Client: The target is the sulfur carrier protein ThiS from Mucispirillum: MNVKINGENHTFNDNITLENIIKELNITINSIVAEVNGQVITKEKFSNTVIKDNDVIELIKFVGGG

The starting antibody Fv is: VH: QVQLQESGPGLVKPSETLSLTCTVSGGSINTIHYYWGWIRQPPGKGLEWIGSIIYGVPAYYNPSLKSRVTISVDTSKNQFSLKMNSMTAADTAVYYCARKSPVPIDLSGDHYRVYIEYWGQGTLVTVSS VL: QSALTQPPSVSGAPGQRVAISCTGSSALIGSIDPIHWYQQLPRTAPKLLIYGGSNRRSGVPDRFSGSQSGTSASLVITGLQPEDEADYFCQSYDSSVKANVFGTGTKVTVL

This is the structural model for those sequences.
Amino acid sequence: MNVKINGENHTFNDNITLENIIKELNITINSIVAEVNGQVITKEKFSNTVIKDNDVIELIKFVGGG
Amino acid sequence: QVQLQESGPGLVKPSETLSLTCTVSGGSINTIHYYWGWIRQPPGKGLEWIGSIIYGVPAYYNPSLKSRVTISVDTSKNQFSLKMNSMTAADTAVYYCARKSPVPIDLSGDHYRVYIEYWGQGTLVTVSS
Amino acid sequence: QSALTQPPSVSGAPGQRVAISCTGSSALIGSIDPIHWYQQLPRTAPKLLIYGGSNRRSGVPDRFSGSQSGTSASLVITGLQPEDEADYFCQSYDSSVKANVFGTGTKVTVL
């Protein structure tokens, strides 16, 4: 299935979770905020969020206050 | 156009807890694209950053205030709030809520470059018996 | 440590040029920790004037300009107008304490 992450196209197997996508990108989960199709996904929901074909994902890393 | 409005008590007794709420209109707080902040200004004095929050992440606080400050988000009401314990006369100030400029949509973590784009009108909080 | 230091006040006659310095010891790291400037008219909330060292917010007159080098920044007002009488604050990020810091503030008086 095709997924857009931070404006770039990616391909993953069906039924992949947001948590597993973040892990495949080598990103520390505690340093990430996420939106899927404009909906904020909180960290505790990453493992239960199944990604669908043509989903739009935005990932933002933070390293210190803003 | 985003608008921010502070609400809460104008008078707090010494040692009590201040609770302020910022109501956001013209935009959603349910987003990872913006930091939401609290700043204060004692009468006739300068500005002090209290803390900032982005929905989905624990808030960041001024180290000098961190032990007694909590900032939180309520997406169902489109609000964020400030709680400050153990108020003293030195905490008498105008309190502003704010929205910062957009956070870059990338994995760089360069959030220290965001600036305060919108300010609320401010609300005076006086700490007195 | 601390703060961004600004002169307490500057003054000029209408049409003149005034400059406001903003100097820090730890908050400015060249182009990495940019300085932002806010204008606060009497009895009002601050508003953004300059961001990223030198960028004017939309609607800010050309007579306002910002520059930054090392740990020092400057806000310049040319063609000073009576409505420019306000308090001006610089702001940056202090990476040593991971905190946003404001300058001490400068009152501009138009004579």
């Amino acid at each position: 299935m095709n997924v857009k992450i931070n404006g770039e196209n990616h391909t993953f197997n069906d039924n992949i979770t947001l948590e597993n996508i973040i892990k495949e990108l080598n990103i520390t989960i505690n340093s990430i905020v996420a939106e899927v199709n404009g909906q904020v996904i909180t960290k505790e929901k990453f493992s239960n969020t199944v990604i669908k074909d043509n989903d739009v994902i935005e990932l933002i890393k933070f390293v210190g206050g803003g | 156009q985003v608008q921010l409005q502070e609400s809460g008590p104008g008078l707090v007794k010494p040692s009590e807890t201040l609770s302020l709420t910022c109501t956001v209109s013209g935009g959603s707080i349910n987003t990872i694209h913006y930091y939401w902040g609290w700043i204060r200004q004692p009468p006739g004095k300068g500005l002090e950053w209290i803390g900032s929050i982005i929905y989905g992440v624990p808030a960041y606080y001024n180290p000098s205030l961190k032990s007694r400050v909590t900032i939180s988000v309520d997406t169902s009401k489109n609000q964020f709030s400030l709680k400050m314990n153990s108020m003293t006369a030195a905490d008498t100030a105008v309190y502003y809520c704010a929205r910062k400029s957009p956070v870059p949509i990338d994995l760089s973590g360069d959030h220290y470059r965001v600036y305060i784009e919108y300010w609320g009108q401010g609300t005076l909080v006086t700490v007195s018996s | 440590q601390s703060a961004l230091t600004q002169p307490p006040s500057v003054s000029g006659a209408p049409g003149q040029r005034v400059a406001i310095s903003c100097t820090g010891s730890s908050a400015l790291i060249g182009s990495i920790d940019p300085i932002h400037w806010y204008q606060q008219l009497p009895r009002t909330a601050p508003k953004l004037l300059i961001y990223g060292g030198s960028n004017r917010r939309s609607g800010v007159p050309d007579r306002f300009s910002g520059s930054q080098s090392g740990t020092s920044a400057s806000l310049v007002i040319t063609g000073l107008q009576p409505e420019d009488e306000a308090d001006y604050f610089c702001q940056s990020y202090d990476s040593s304490v991971k905190a946003n810091v404001f300058g001490t503030g400068t009152k501009v008086t138009v004579l």

Where does it sit?

Consultant: It covers a strand surface including target Val33, Glu35, Val40, Glu58, Ile60 and Lys61, plus the tail from Phe62 to Gly66. Numbering runs sequentially along each chain. All structures and binding effects here are computed, not measured.

Client: Up, down or flat: how does changing VH tyrosine 55 to histidine and VH aspartate 106 to leucine affect binding?

Consultant: Far down, by prediction. In the starting design, VH Tyr55 rests against target Val40, and VH Asp106 shares a backbone hydrogen bond with target Lys61. The variant has no reliable modelled placement, so its contacts are unknown and neither change can be singled out.

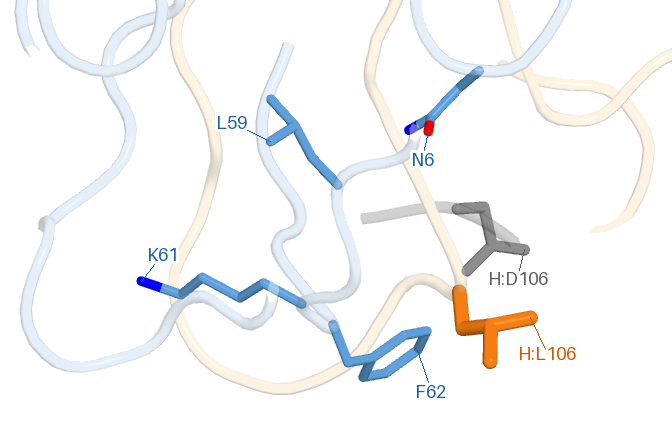
VH aspartate 106 to leucine near target Asn6, Leu59, Lys61 and Phe62, with the old side chain gray, the new one orange and target residues blue. These views use one predicted model apiece and draw its polar contacts as dashes; the description keeps to bonds found in a majority of the models.

Client: I'm worried that VH glycine 109 to aspartate with VH tyrosine 112 to proline might wreck binding. Should I be?

Consultant: No, predicted binding improves, and this becomes the current lead. In CDR-H3, Tyr112 has no lasting target contact, whereas Pro112 nestles against target Val63 and Gly66. VH Asp109, like the glycine, only grazes target Lys61 and Val63. VH Tyr35 gains a hydrogen bond to the target Val63 backbone, while VH His33 loses its bonds to target Glu35 and Glu58. Proline may brace the loop against the tail, but the changes share the credit.

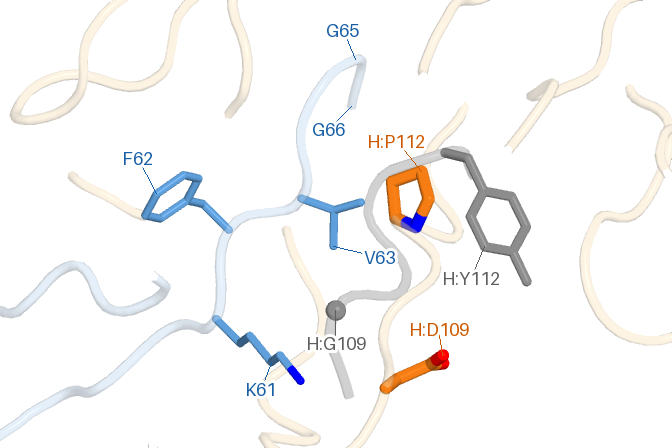
VH tyrosine 112 to proline and glycine 109 to aspartate, with target Lys61, Val63 and Gly66.

Client: Suppose I introduce VH tyrosine 35 to asparagine and VH leucine 107 to tryptophan. What happens?

Consultant: Predicted binding falls sharply, with no dependable docked structure. In the current lead, VH Tyr35 holds the tail at target Val63 and Gly66, and VH Leu107 fits against target Ile27, Leu59, Ile60 and Lys61. Asparagine may be too short, tryptophan too bulky, or both.

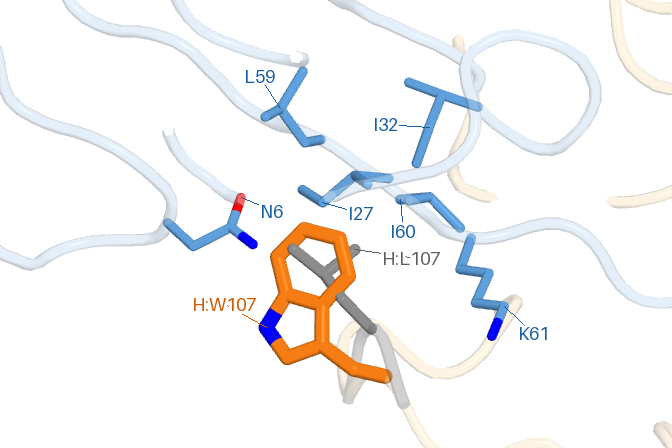
VH leucine 107 to tryptophan, with target Ile27, Leu59, Ile60 and Lys61.

Client: Is VH valine 57 to leucine with VL tyrosine 93 to leucine an improvement?

Consultant: No, a large predicted regression. VH Val57 lies against target Val33 and Phe62. VL Tyr93 touches target Gly65 and hydrogen-bonds to the Gly64 backbone, which a leucine side chain cannot do. The variant's position is too uncertain to show which change matters.

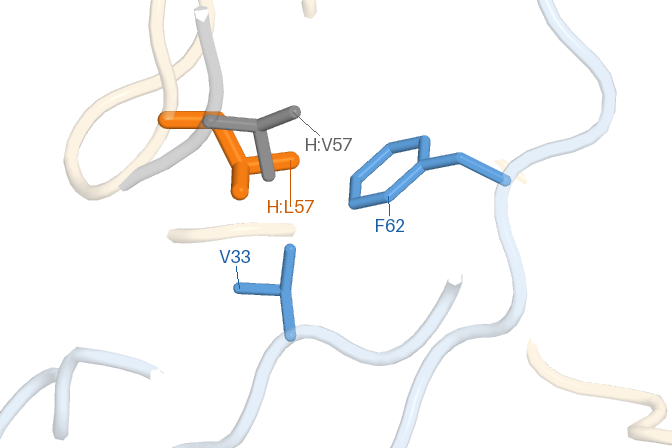
VH valine 57 to leucine, with target Val33 and Phe62.

Client: Is VH serine 108 to threonine worth pursuing?

Consultant: Yes, it is predicted to bind better and becomes the current lead, keeping Asp109 and Pro112. Both serine and threonine merely brush target Lys61, and VH His33 loses contact with target Ile60, so the contacts don't explain the gain. The branched side chain might steady CDR-H3.

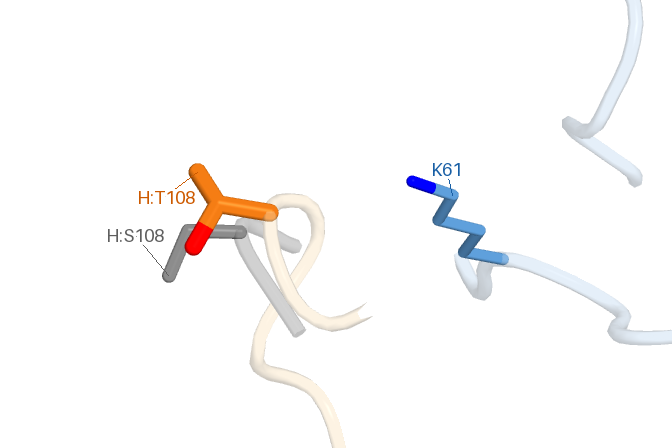
VH serine 108 to threonine, with target Lys61.

Client: Up, down or flat for VH histidine 111 to leucine?

Consultant: Well down, in the prediction. Either residue only skims target Val63. Elsewhere, VH Val114 loses target Gly66 and VH His33 regains target Ile60. The direct contact explains little; histidine may instead support the shape of CDR-H3.

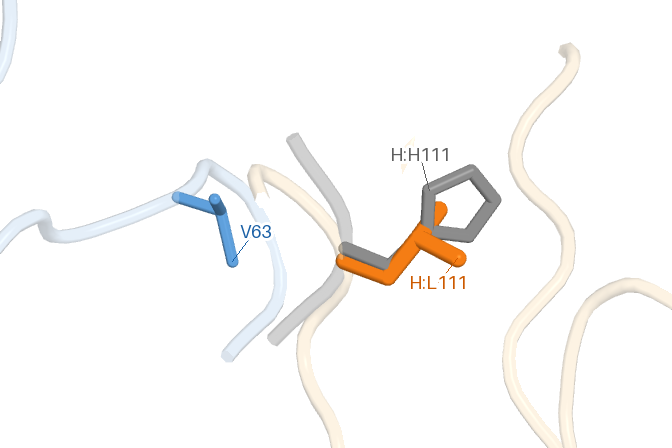
VH histidine 111 to leucine, with target Val63.

Client: Should I worry about VH isoleucine 32 to valine together with VH histidine 111 to proline?

Consultant: Yes, predicted binding is much worse, and no trustworthy complex emerges. VH Ile32, in CDR-H1, spans target Val33, Ala34, Glu35, Val40, Glu58 and Ile60, and its backbone hydrogen-bonds to Glu35. Valine is a carbon shorter, and proline restricts the backbone beside target Val63. Either could be responsible.

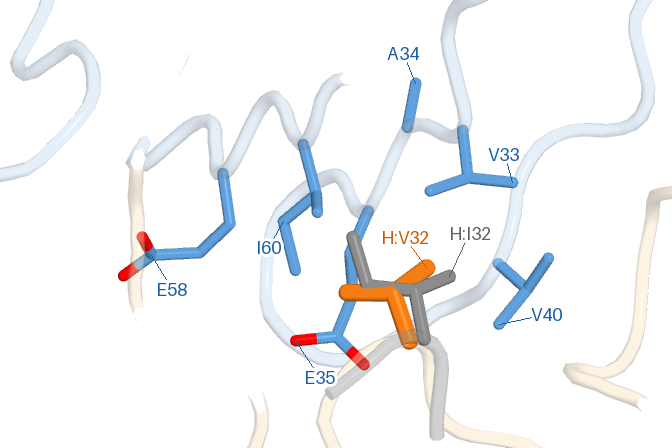
VH isoleucine 32 to valine, with target Val33, Ala34, Glu35, Val40, Glu58 and Ile60.

Client: What happens if I pair VH isoleucine 32 to valine with VH proline 102 to isoleucine?

Consultant: Expected binding drops steeply, again without a credible placement. VH Pro102 has no persistent target contact, but replacing it could loosen CDR-H3 while valine trims the broad contact at VH position 32. This pair doesn't separate those effects.

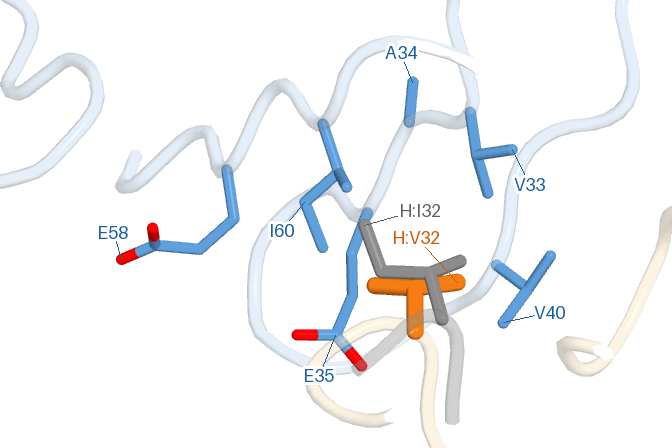
VH isoleucine 32 to valine, with the target strand residues around Glu35 and Ile60.

Client: Does VH threonine 31 to asparagine with VH histidine 111 to tyrosine improve things?

Consultant: No, it is a major predicted setback. VH Thr31 hydrogen-bonds to target Glu35. Asparagine can donate such a bond too, though with different reach, and tyrosine adds bulk near target Val63. With the modelled arrangement unresolved, the cause stays open.

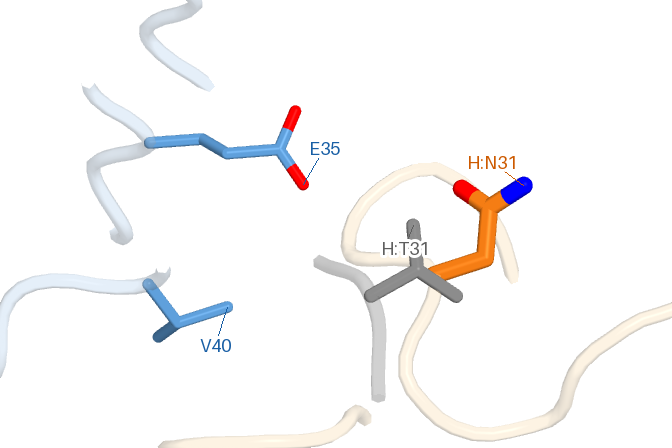
VH threonine 31 to asparagine, with target Glu35 and Val40.

Client: Is VH isoleucine 32 to glycine with VH isoleucine 105 to tyrosine worth pursuing?

Consultant: No, it is predicted to bind far worse. VH Gly32 keeps the backbone bond to target Glu35 but loses all of isoleucine's packing. Where VH Ile105 just grazes target Asn6, Tyr105 presses against Asn6 and Glu58 and hydrogen-bonds to Glu58. The likely reading is that these gains cannot repay the lost hydrophobic burial, though tyrosine may carry its own cost.

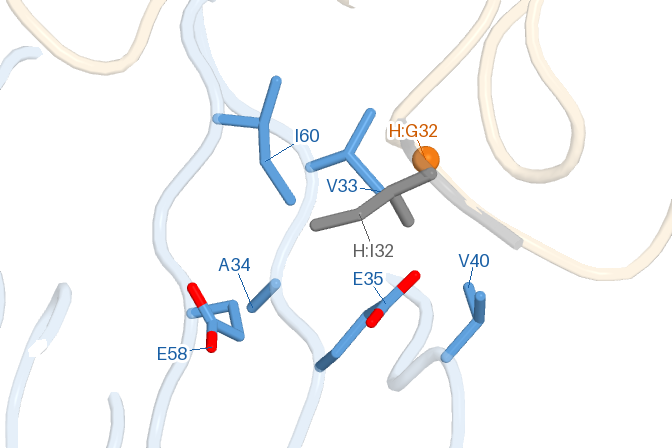
VH isoleucine 32 to glycine, with target Val33, Ala34, Glu35, Val40, Glu58 and Ile60.

Client: Up, down or flat for VH tyrosine 35 to phenylalanine?

Consultant: Down by a wide predicted margin. The ring still meets target Gly66 and adds Phe62 and Gly65, but without the hydroxyl, the hydrogen bond to the target Val63 backbone disappears. Neighbours shift too: VH Trp49 loses target Gly65, and VH Leu107 loses target Lys61. The hydroxyl probably pins the flexible tail in a way that extra nonpolar contact cannot.

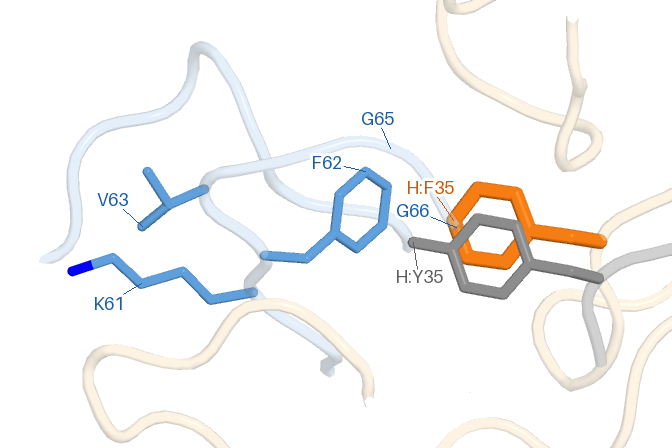
VH tyrosine 35 to phenylalanine, with target Phe62, Val63, Gly65 and Gly66.

Client: Might VH tyrosine 55 to glutamate with VH valine 103 to phenylalanine damage binding?

Consultant: Yes, severely, according to the prediction, which yields no convincing bound arrangement. VH Tyr55 covers target Val40, and VH Val103 meets target Ile60. Glutamate puts a charge by a nonpolar surface, and phenylalanine could crowd Ile60. Neither explanation is isolated.

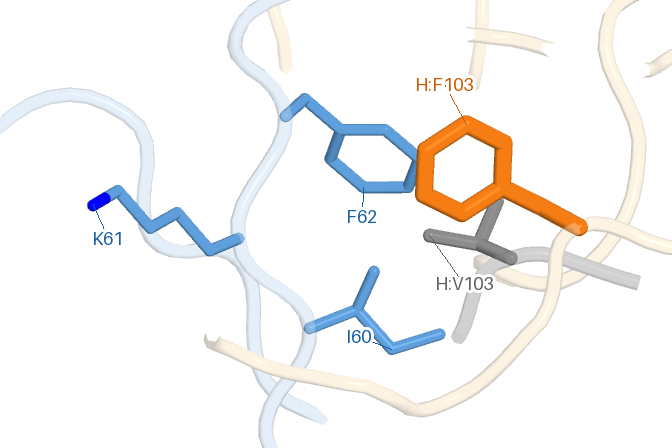
VH valine 103 to phenylalanine, with target Ile60, Lys61 and Phe62.

Client: Say I introduce VH isoleucine 32 to valine and VL lysine 98 to glutamate. What then?

Consultant: Computed binding decreases greatly, and the placement is unreliable. VL Lys98 only skirts target Gly64 and Gly65. A negative charge might be unwelcome near the target's C-terminus, but the shortened VH residue 32 could equally account for the result.

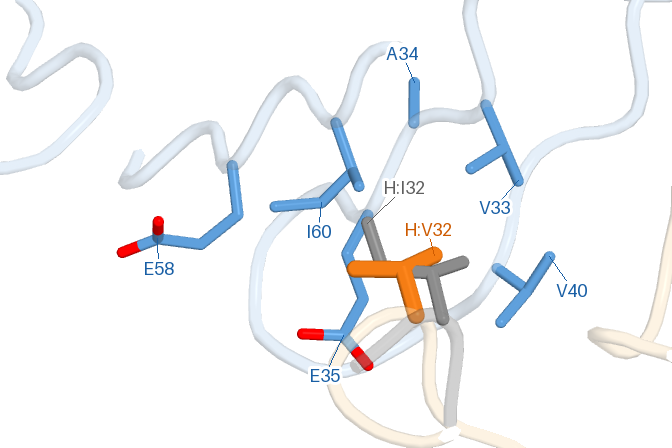
VH isoleucine 32 to valine, with target residues including Val33, Val40 and Ile60.

Client: Is VH histidine 111 to proline alone an improvement?

Consultant: No, a large regression is predicted. The faint contact with target Val63 goes. Target Lys61 swaps its salt bridge from VH Asp110 to Asp109 and loses VH Leu107, while VH Trp49 loses target Gly65. As with leucine here, the effects appear at other residues, suggesting that histidine helps organize the loop.

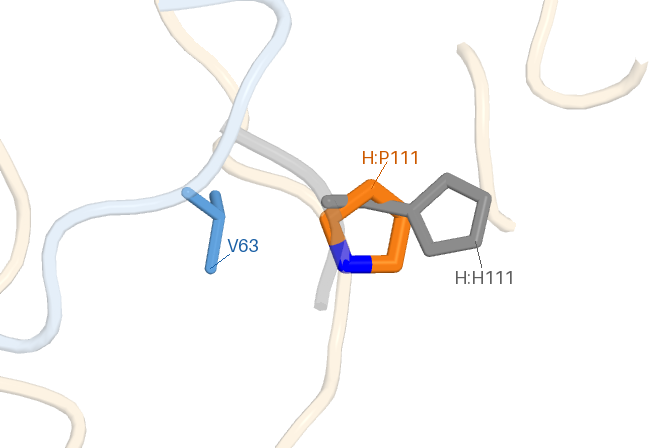
VH histidine 111 to proline, with target Val63.

Client: Is VH tyrosine 60 to asparagine worth pursuing?

Consultant: No, modelled binding is much poorer. This CDR-H2 tyrosine lies against target Gly64, whereas asparagine only brushes Gly66. VH Trp49 and Pro112 lose their tail contacts, and VL Tyr93 loses its bond to the target Gly64 backbone, although VL Asn100 gains one to Gly66. A broad ring probably makes a better wall for a glycine-rich tail.

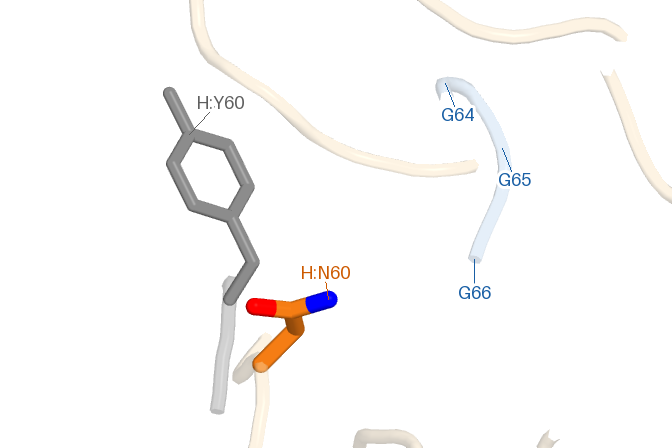
VH tyrosine 60 to asparagine, with target Gly64, Gly65 and Gly66.

Client: Up, down or flat for VH isoleucine 32 to valine alone?

Consultant: Sharply down, as predicted. Valine keeps target Val33, Glu35, Val40 and Ile60, along with the backbone bond, but no longer reaches Ala34 or Glu58. Isoleucine's extra carbon apparently completes the fit. This change could suffice to explain the earlier pairs containing it, though that doesn't clear its partners.

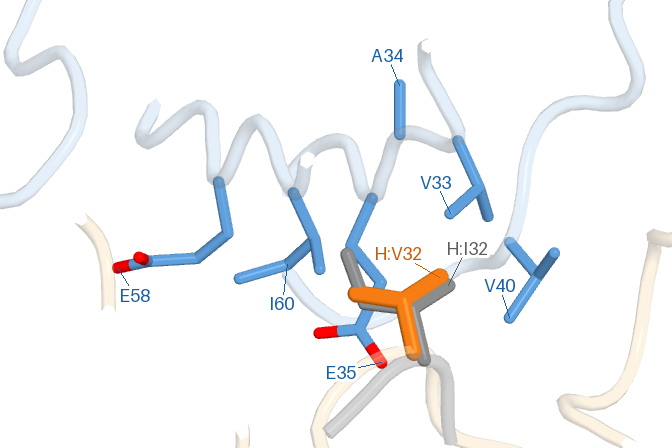
VH isoleucine 32 to valine, with target Ala34, Glu58 and their neighbours.

Client: Which design comes out best overall?

Consultant: The one carrying VH serine 108 to threonine, glycine 109 to aspartate and tyrosine 112 to proline. Its predicted binding is far better than the starting design's, with moderate confidence in the interface. Its sequence is: VH: QVQLQESGPGLVKPSETLSLTCTVSGGSINTIHYYWGWIRQPPGKGLEWIGSIIYGVPAYYNPSLKSRVTISVDTSKNQFSLKMNSMTAADTAVYYCARKSPVPIDLTDDHPRVYIEYWGQGTLVTVSS VL: QSALTQPPSVSGAPGQRVAISCTGSSALIGSIDPIHWYQQLPRTAPKLLIYGGSNRRSGVPDRFSGSQSGTSASLVITGLQPEDEADYFCQSYDSSVKANVFGTGTKVTVL

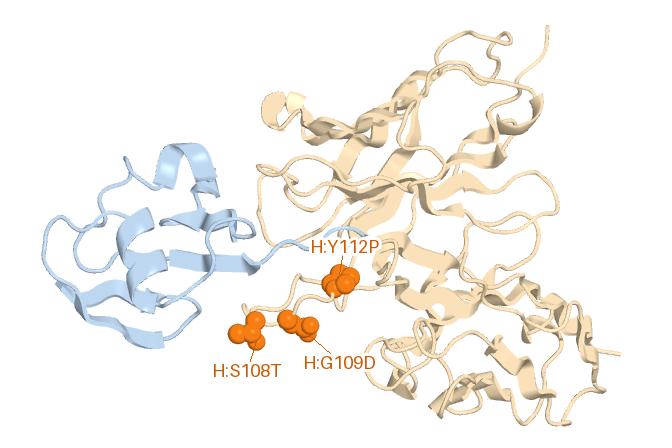
The whole final complex, with the target pale blue, the binder pale orange and side chains that differ from the start as orange spheres.

Client: So what does this target want from a binder?

Consultant: The predictions favor a closely fitted hydrophobic contact on the strands and a well-held tail. On the strands, that means isoleucine at VH 32, with VH Thr31 bonding to target Glu35. VH Tyr55, Val57, Val103 and Leu107 supply further nonpolar contact, though they are only changed in pairs, and VH Asp110 offers a negative charge to target Lys61.

For the tail, they favor tyrosine at VH 35, hydroxyl included, and a broad ring at VH 60, with backbone hydrogen bonds from VH Ser52 and Lys100 and VL Tyr93 and Asn100. In CDR-H3, they favor Thr108, His111, and Asp109 together with Pro112. They argue against shrinking VH Ile32 or Tyr60, stripping the VH Tyr35 hydroxyl, or treating VH His111 as expendable because it touches so little.